# Mutational analysis of a minibinder against a Streptomyces Sco4008-type repressor

Target, a Streptomyces HTH-type transcriptional repressor Sco4008 C-terminal domain-containing protein: MPGYAGRVHDCFTDHPERFRLMSWGQLELGAGGSLPDDTFRESVTRKIEQIRDAQKAGHLDAHWAPVDILVLIHQIATAWAAQPDLLPPHGEGRATFLAARRAAIVAAVERLFPATTN

Starting minibinder, 74 residues: MSVREFLRKLMKYADSEDQRKFAEIVYELLRKMFAEEINADEVKREIKANARKYGISEKFLRHVYRLMPVLLLF

Here is the predicted structure of the unmutated complex.
Amino acid sequence: MPGYAGRVHDCFTDHPERFRLMSWGQLELGAGGSLPDDTFRESVTRKIEQIRDAQKAGHLDAHWAPVDILVLIHQIATAWAAQPDLLPPHGEGRATFLAARRAAIVAAVERLFPATTN
Amino acid sequence: MSVREFLRKLMKYADSEDQRKFAEIVYELLRKMFAEEINADEVKREIKANARKYGISEKFLRHVYRLMPVLLLF
């Protein structure tokens, strides 16, 4: 899970416009009420089952509900993509700043959702 | 999820030729975005323009919005 969080951070800080595209869609949905979407629900359910399977296999802490892990990891991993005004200007220490933020995200996820020790 | 799987899932909701044409256009825009031929701001602009052009209802557009995080995040 920490590696996944780091990759999500990288994806959206390397491509901040993709985070804006996703965010635009979410804002449009929030105004309109929810409709059943078996395709979307299927995809979310599949990710939840992957998390549950990792918990059952002892590779991920089983204390958390899988849905809580899913939501929290994505919020943590996208924290800096959501705050573009707090980032250094492009090219002026930006890569170093983002690497430090990445390390903090990875560390936070490791502490919240550790691999199960036996 | 692949962009091809995004198209396949979106097509399940298409009830008209205009909706199918629009879905193919969205697929091509996303394919170009991941190939780094256009950026996501252009994708957003083109989705909005083509939704107007083909008279795409808000109901159909909501499927695009719901699938977007599956494609981009998962």
């Amino acid at each position: 899970m920490p590696g996944y969080a780091g990759r999500v951070h990288d994806c959206f800080t390397d491509h901040p416009e993709r985070f804006r595209l996703m965010s635009w869609g979410q804002l449009e949905l929030g105004a309109g009420g929810s409709l059943p979407d078996d395709t979307f629900r299927e995809s979310v359910t599949r990710k939840i089952e992957q998390i549950r399977d990792a918990q059952k296999a002892g590779h991920l802490d089983a204390h958390w509900a899988p849905v809580d892990i899913l939501v929290l990891i994505h919020q943590i991993a996208t924290a800096w993509a959501a705050q573009p005004d707090l980032l250094p200007p492009h090219g002026e220490g930006r890569a170093t700043f983002l690497a430090a933020r990445r390390a903090a995200i990875v560390a936070a996820v490791e502490r919240l959702f550790p691999a199960t020790t036996n | 999820m692949s962009v091809r799987e995004f198209l396949r899932k979106l097509m399940k909701y298409a009830d008209s030729e205009d909706q199918r044409k629009f879905a193919e256009i969205v697929y091509e825009l996303l394919r170009k975005m991941f190939a780094e031929e256009i950026n996501a701001d252009e994708v957003k602009r083109e989705i909005k323009a083509n939704a107007r052009k083909y008279g795409i209802s808000e109901k159909f557009l909501r499927h695009v919005y719901r699938l977007m995080p599956v494609l981009l995040l998962f």

The largely helical site includes nonpolar target residues (Phe12, Leu21, Met22, Trp24, Leu29, Phe40) and charged ones (Glu17, Arg18, Arg20, Asp37). All structures and binding effects are model predictions, and experiments might show otherwise. Each step mutates the template, the best binder so far.

## 1. p.Val43His

Binder Val43, in helix 3, packs against target Leu21. The predicted binding outlook for p.Val43His is neutral, and the template stays. Histidine keeps the contact, apparently gaining nothing from its polar ring.

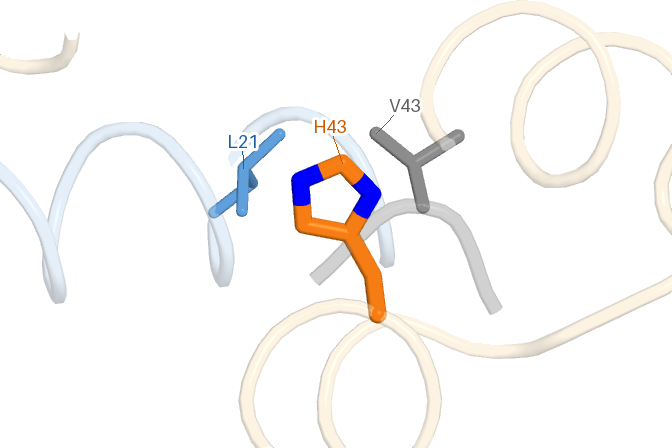
p.Val43His beside target Leu21, with the old side chain gray, the new one orange and target residues blue. The close-ups each come from a single predicted structure, whose polar contacts are dashed; the description keeps to bonds found in a majority of the models.

## 2. p.Asn39Thr and p.Tyr65Leu

Binder loop residue Asn39 touches target Glu17, while Tyr65, in helix 4, lies against target Trp24, Gly25, Glu28 and Leu29. Modelled binding is indistinguishable from the template's, and neither mutation is kept. Thr39 only grazes Glu17. Leu65 retains all but Glu28, suggesting that an aliphatic side chain suffices.

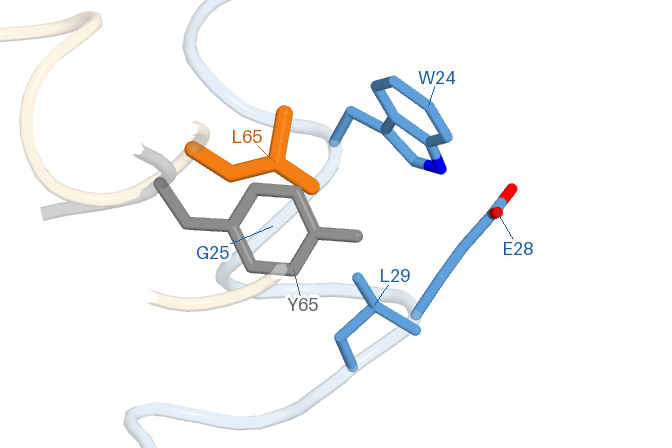
p.Tyr65Leu with target Trp24, Gly25, Glu28 and Leu29.

## 3. p.Tyr65Leu and p.Arg66Trp

The Tyr65 mutation is now paired with one at binder Arg66, which contacts target Leu29, Asp37 and Phe40. Predicted binding is judged better, and both mutations enter the template.

Leu65 keeps tyrosine's contacts. Trp66 keeps arginine's, adds packing on target Leu35 and Pro36, and hydrogen-bonds to Ser34 and the Leu35 backbone. The broad indole plausibly covers this loop better, although no variant isolates it.

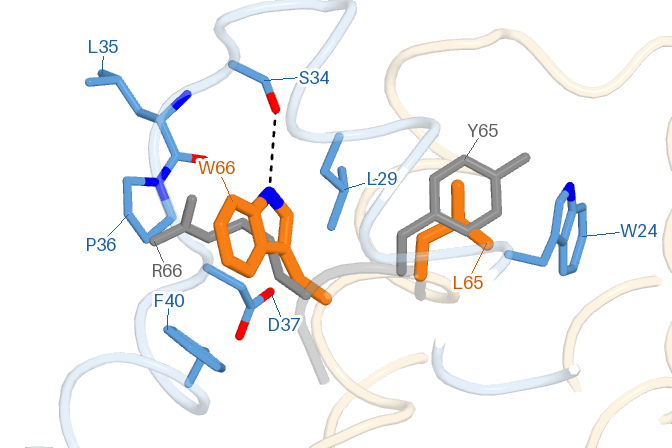
p.Arg66Trp and p.Tyr65Leu with target Trp24, Leu29, Ser34 to Asp37, and Phe40.

## 4. p.Met1Leu and p.Lys44Phe

Binder Met1 brushes target Thr39, and Lys44, in helix 3, rests on target Trp24. The variant is expected to associate less readily than the template and is dropped. Leu1 makes no stable contact, and Phe44 still meets Trp24, so the added ring finds no new partner. The cause remains unclear.

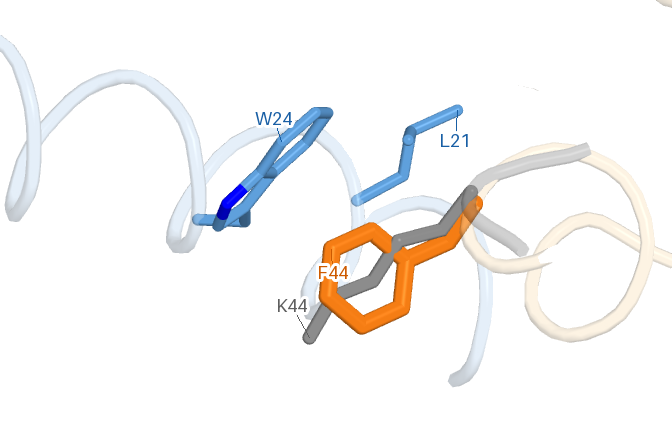
p.Lys44Phe near target Leu21 and Trp24.

## 5. p.Met33Leu

Binder Met33, in helix 2, packs against target Arg18 and hydrogen-bonds to it through the backbone. It seems from the model that the variant binds far more strongly, and it becomes the template.

Leu33 loses the hydrogen bond but touches both Arg18 and Leu21. Binder Ala40 gains contacts with target Glu17 and Arg20, and Val43 regains Leu21. The branched, less flexible leucine may seat this region more snugly.

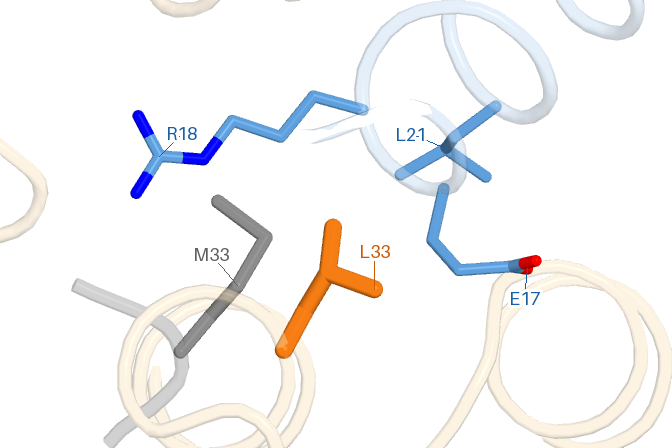
p.Met33Leu with target Glu17, Arg18 and Leu21.

## 6. p.Lys9Phe and p.Phe34Leu

Binder Lys9, in helix 1, touches target Thr39, and Phe34, in helix 2, lies against target Arg18. The predicted outlook is strongly negative, so the template stands. No reliable complex emerges. Losing a possible cation–π interaction with Arg18 could matter, as could the new ring at position 9.

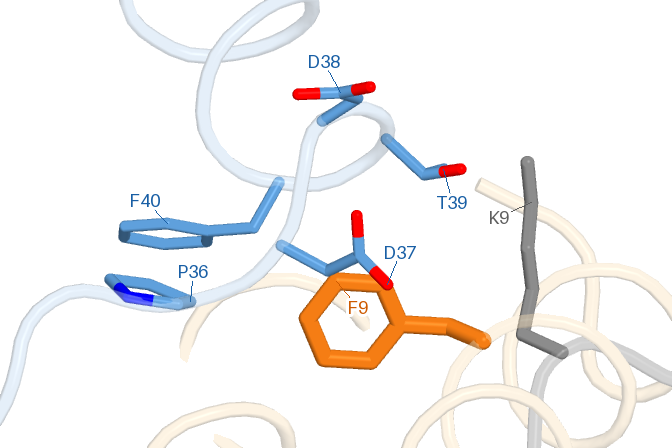
p.Lys9Phe near target Pro36 to Phe40.

## 7. p.Phe34Glu and p.Asn39Tyr

These mutations replace binder residues touching target Arg18 and Glu17, respectively. Computed binding is greatly inferior, and both are discarded. The model cannot place the binder confidently. Glutamate could pair with arginine in principle, but may be a poor substitute for the ring's packing; Tyr39 may also contribute.

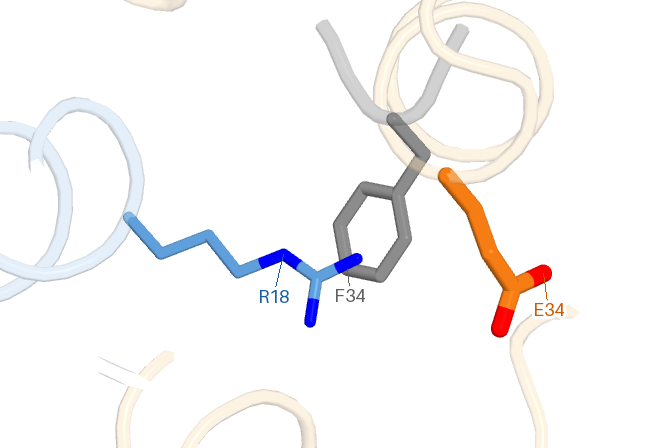
p.Phe34Glu beside target Arg18.

## 8. p.Phe34Lys and p.Val70Thr

Binder Phe34 contacts target Arg18, while Val70, in helix 4, meets target Thr39, Phe40 and Ser43. Predicted binding is judged far worse, and the template remains. The binding mode is again uncertain. Lysine might repel Arg18, and threonine may put a hydroxyl against Phe40.

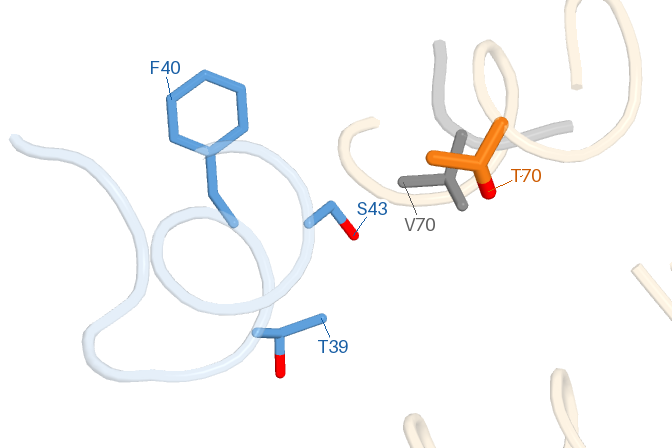
p.Val70Thr with target Thr39, Phe40 and Ser43.

## 9. p.Glu58Arg

Binder Glu58, in helix 4, has no persistent target contact in the template. The variant is expected to associate much less readily and is set aside. Arg58 scarcely reaches target Glu28, despite their opposite charges, and binder Leu33 loses target Arg18 and Leu21. Local contacts do not explain this distant effect.

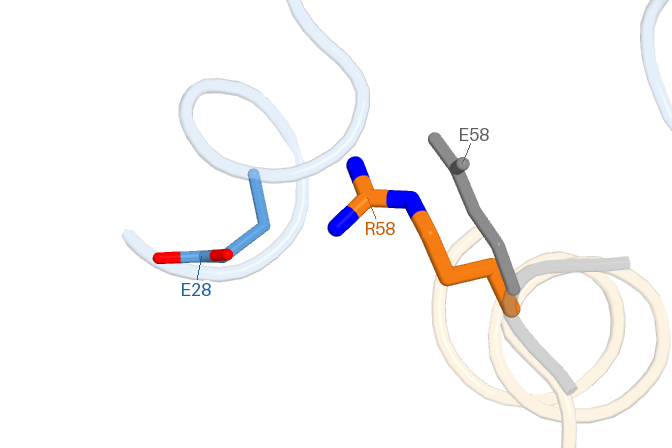
p.Glu58Arg near target Glu28.

## 10. p.Lys9Tyr and p.Phe74Ile

Binder Lys9 touches target Thr39, and the terminal Phe74 contacts target Phe40, Ser43, Val44, Lys47 and His74. The variant appears in the model to bind far less strongly and is not retained. Tyr9 still meets Thr39, but Ile74 finds no lasting partner, and binder Leu73 loses target Val8. A loosened tail may contribute, though the mutations are not separated.

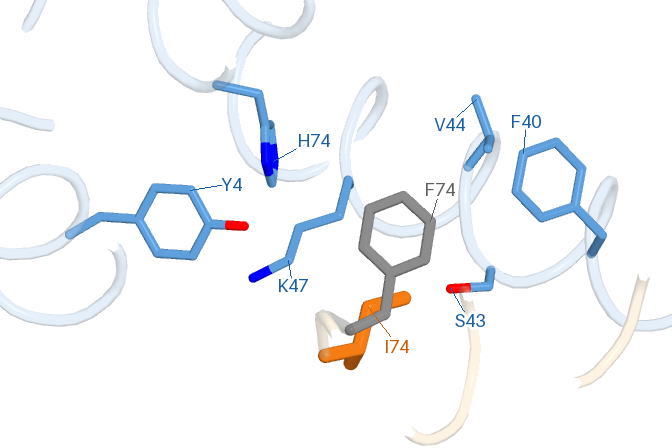
p.Phe74Ile with target Tyr4, Phe40, Ser43, Val44, Lys47 and His74.

## 11. p.Leu73Pro

Binder Leu73, just beyond helix 4, nestles among target Val8, Phe12, Met22 and His74. The predicted outlook is sharply negative, leaving the template unchanged. No dependable pose results. Proline probably underfills this mostly hydrophobic pocket and may distort the backbone.

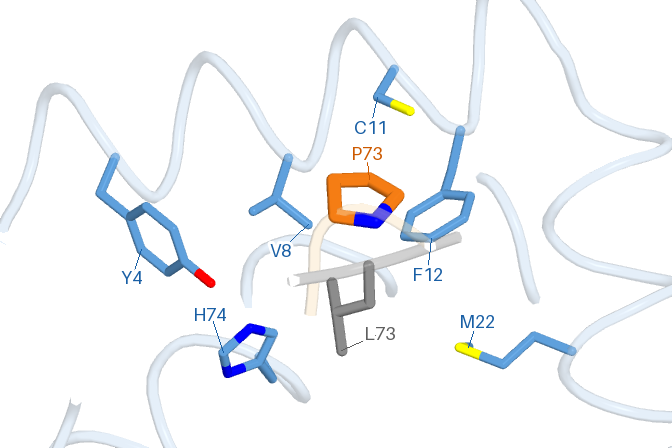
p.Leu73Pro with target Tyr4, Val8, Cys11, Phe12, Met22 and His74.

## 12. p.Ala40Lys

Binder Ala40, in helix 3, sits against target Glu17, Arg20 and Leu21, with a backbone hydrogen bond to Glu17. Modelled binding is far inferior, and the mutation is dropped. The binder has no well-defined placement. Lysine is probably too long for this close approach, and brings positive charge near Arg20.

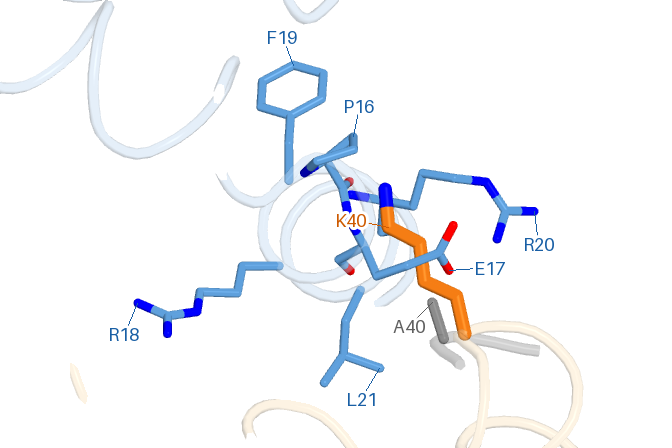
p.Ala40Lys, laid onto the template's pose, with target Pro16 to Leu21.

## 13. p.Asn39Phe and p.Val43Tyr

Binder Asn39 and Val43 contact target Glu17 and Leu21, respectively. Predicted binding is judged much worse, and neither mutation is kept. Phe39 hardly touches Glu17, while Tyr43 retains Leu21. Binder Ala40 loses its hydrogen bond and its Arg20 contact, suggesting that the added bulk displaces helix 3.

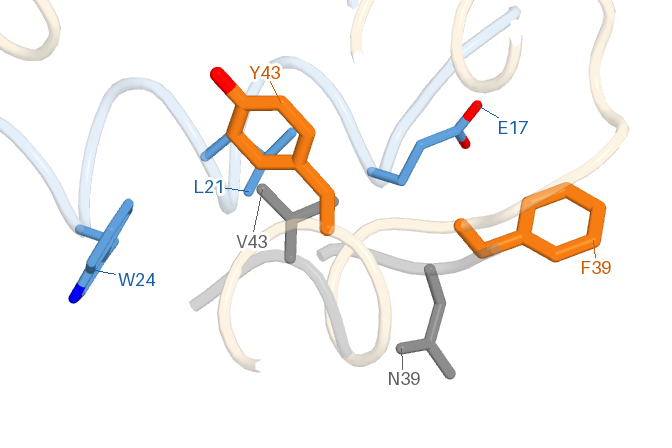
p.Val43Tyr and p.Asn39Phe with target Glu17, Leu21 and Trp24.

## 14. p.Lys48Ile and p.Leu67Ser

Binder Lys48, in helix 3, leans on target Trp24, and Leu67, in helix 4, on target Asp37 and Thr39. The variant is expected to associate far less readily, so the template holds. No trustworthy pose is obtained. Both replacements are shorter and may forfeit packing, but their effects cannot be distinguished.

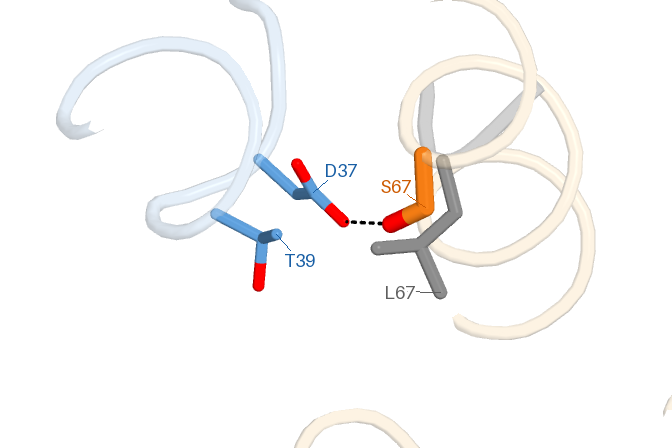
p.Leu67Ser near target Asp37 and Thr39.

## 15. p.His63Lys and p.Leu65Ser

In helix 4, binder His63 hydrogen-bonds to target Asp37, and Leu65 covers target Trp24, Glu28 and Leu29. The model suggests much weaker binding, and both mutations are discarded. Lys63 only skims Asp37. Ser65 contacts Gly25 and Leu29 and forms a backbone hydrogen bond with Gln26, but loses Trp24 and Glu28. Either the lost Asp37 bond or the reduced nonpolar cover could be responsible.

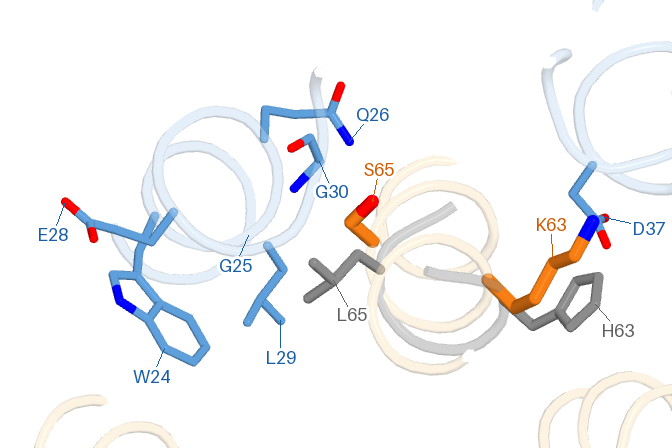
p.Leu65Ser and p.His63Lys with target Trp24 to Gln26, Glu28 to Gly30, and Asp37.

## 16. p.Leu67Ile and p.Phe74Pro

Binder Leu67 touches target Asp37 and Thr39, while Phe74 lies against target Phe40, Ser43, Val44, Lys47 and His74. The predicted outlook is positive, and both mutations join the template.

Ile67 preserves leucine's contacts. Pro74 instead meets target Val8 and Cys11, so the phenylalanine contacts are evidently dispensable. Proline's rigid ring may settle the tail on this alternative patch, although neither mutation is tested alone.

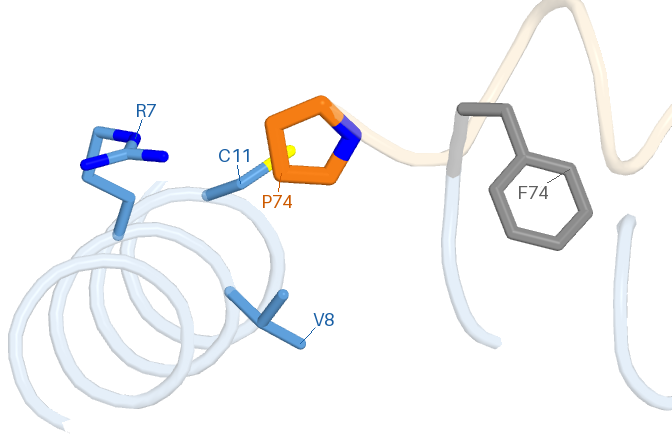
p.Phe74Pro, with the old binder laid onto the new pose, near target Arg7, Val8 and Cys11.

## 17. p.Leu73Met

Binder Leu73 now contacts target Phe12, Met22 and His74. Computed binding of the variant is about equivalent, and leucine stays. Met73 keeps all three partners, suggesting that the pocket accepts either similarly sized hydrophobic side chain.

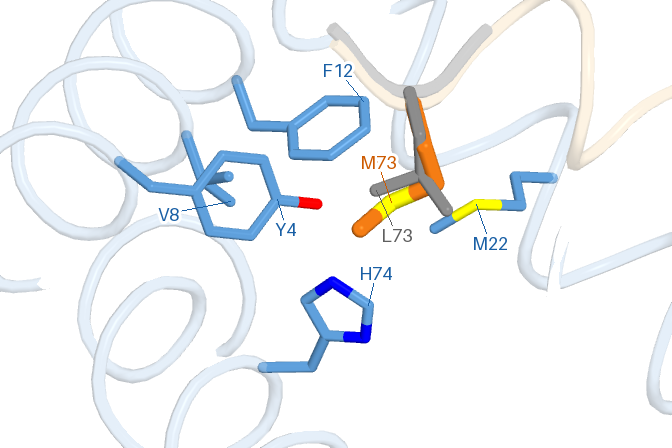
p.Leu73Met with target Tyr4, Val8, Phe12, Met22 and His74.

## Final design and target preferences

The best design comes from step 16 and carries p.Met33Leu, p.Tyr65Leu, p.Arg66Trp, p.Leu67Ile and p.Phe74Pro. Its interface is modelled confidently, and its predicted binding is far better than the starting design's.

Final sequence: MSVREFLRKLMKYADSEDQRKFAEIVYELLRKLFAEEINADEVKREIKANARKYGISEKFLRHVLWIMPVLLLP

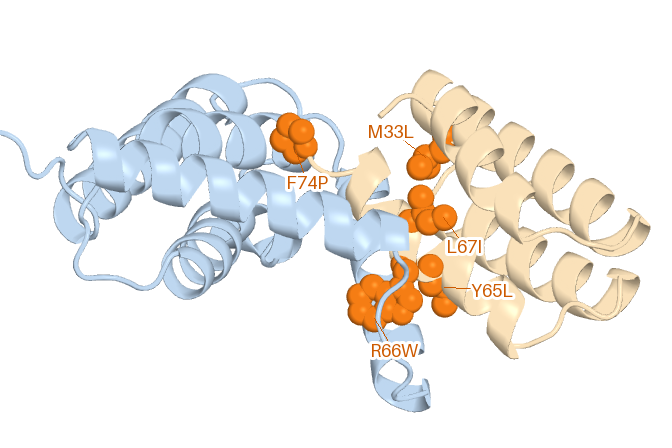
The final complex, with the target pale blue, the binder pale orange and side chains differing from the start as orange spheres.

The predictions favor a largely nonpolar face on binder helix 4 and its tail. This means leucine or tyrosine at 65 against target Trp24 and Leu29, tryptophan at 66 over Pro36 and Phe40, and leucine or methionine at 73 beside Phe12 and Met22. Ile67 and Pro74 are favored as a pair.

Around target Glu17 to Leu21, the predictions prefer leucine at binder position 33 and small alanine at 40, and support keeping phenylalanine at 34. The modelled polar links run from binder Asp41 to target Arg20, and from binder Tyr13 and His63 to target Asp37.

The mutations to avoid are lysine at 40, arginine at 58 and proline at 73, each predicted to be very costly alone. Evidence from paired mutations also argues, less firmly, against replacing Phe34, placing aromatics at 9 or 39, and introducing small polar residues at 65, 67 or 70.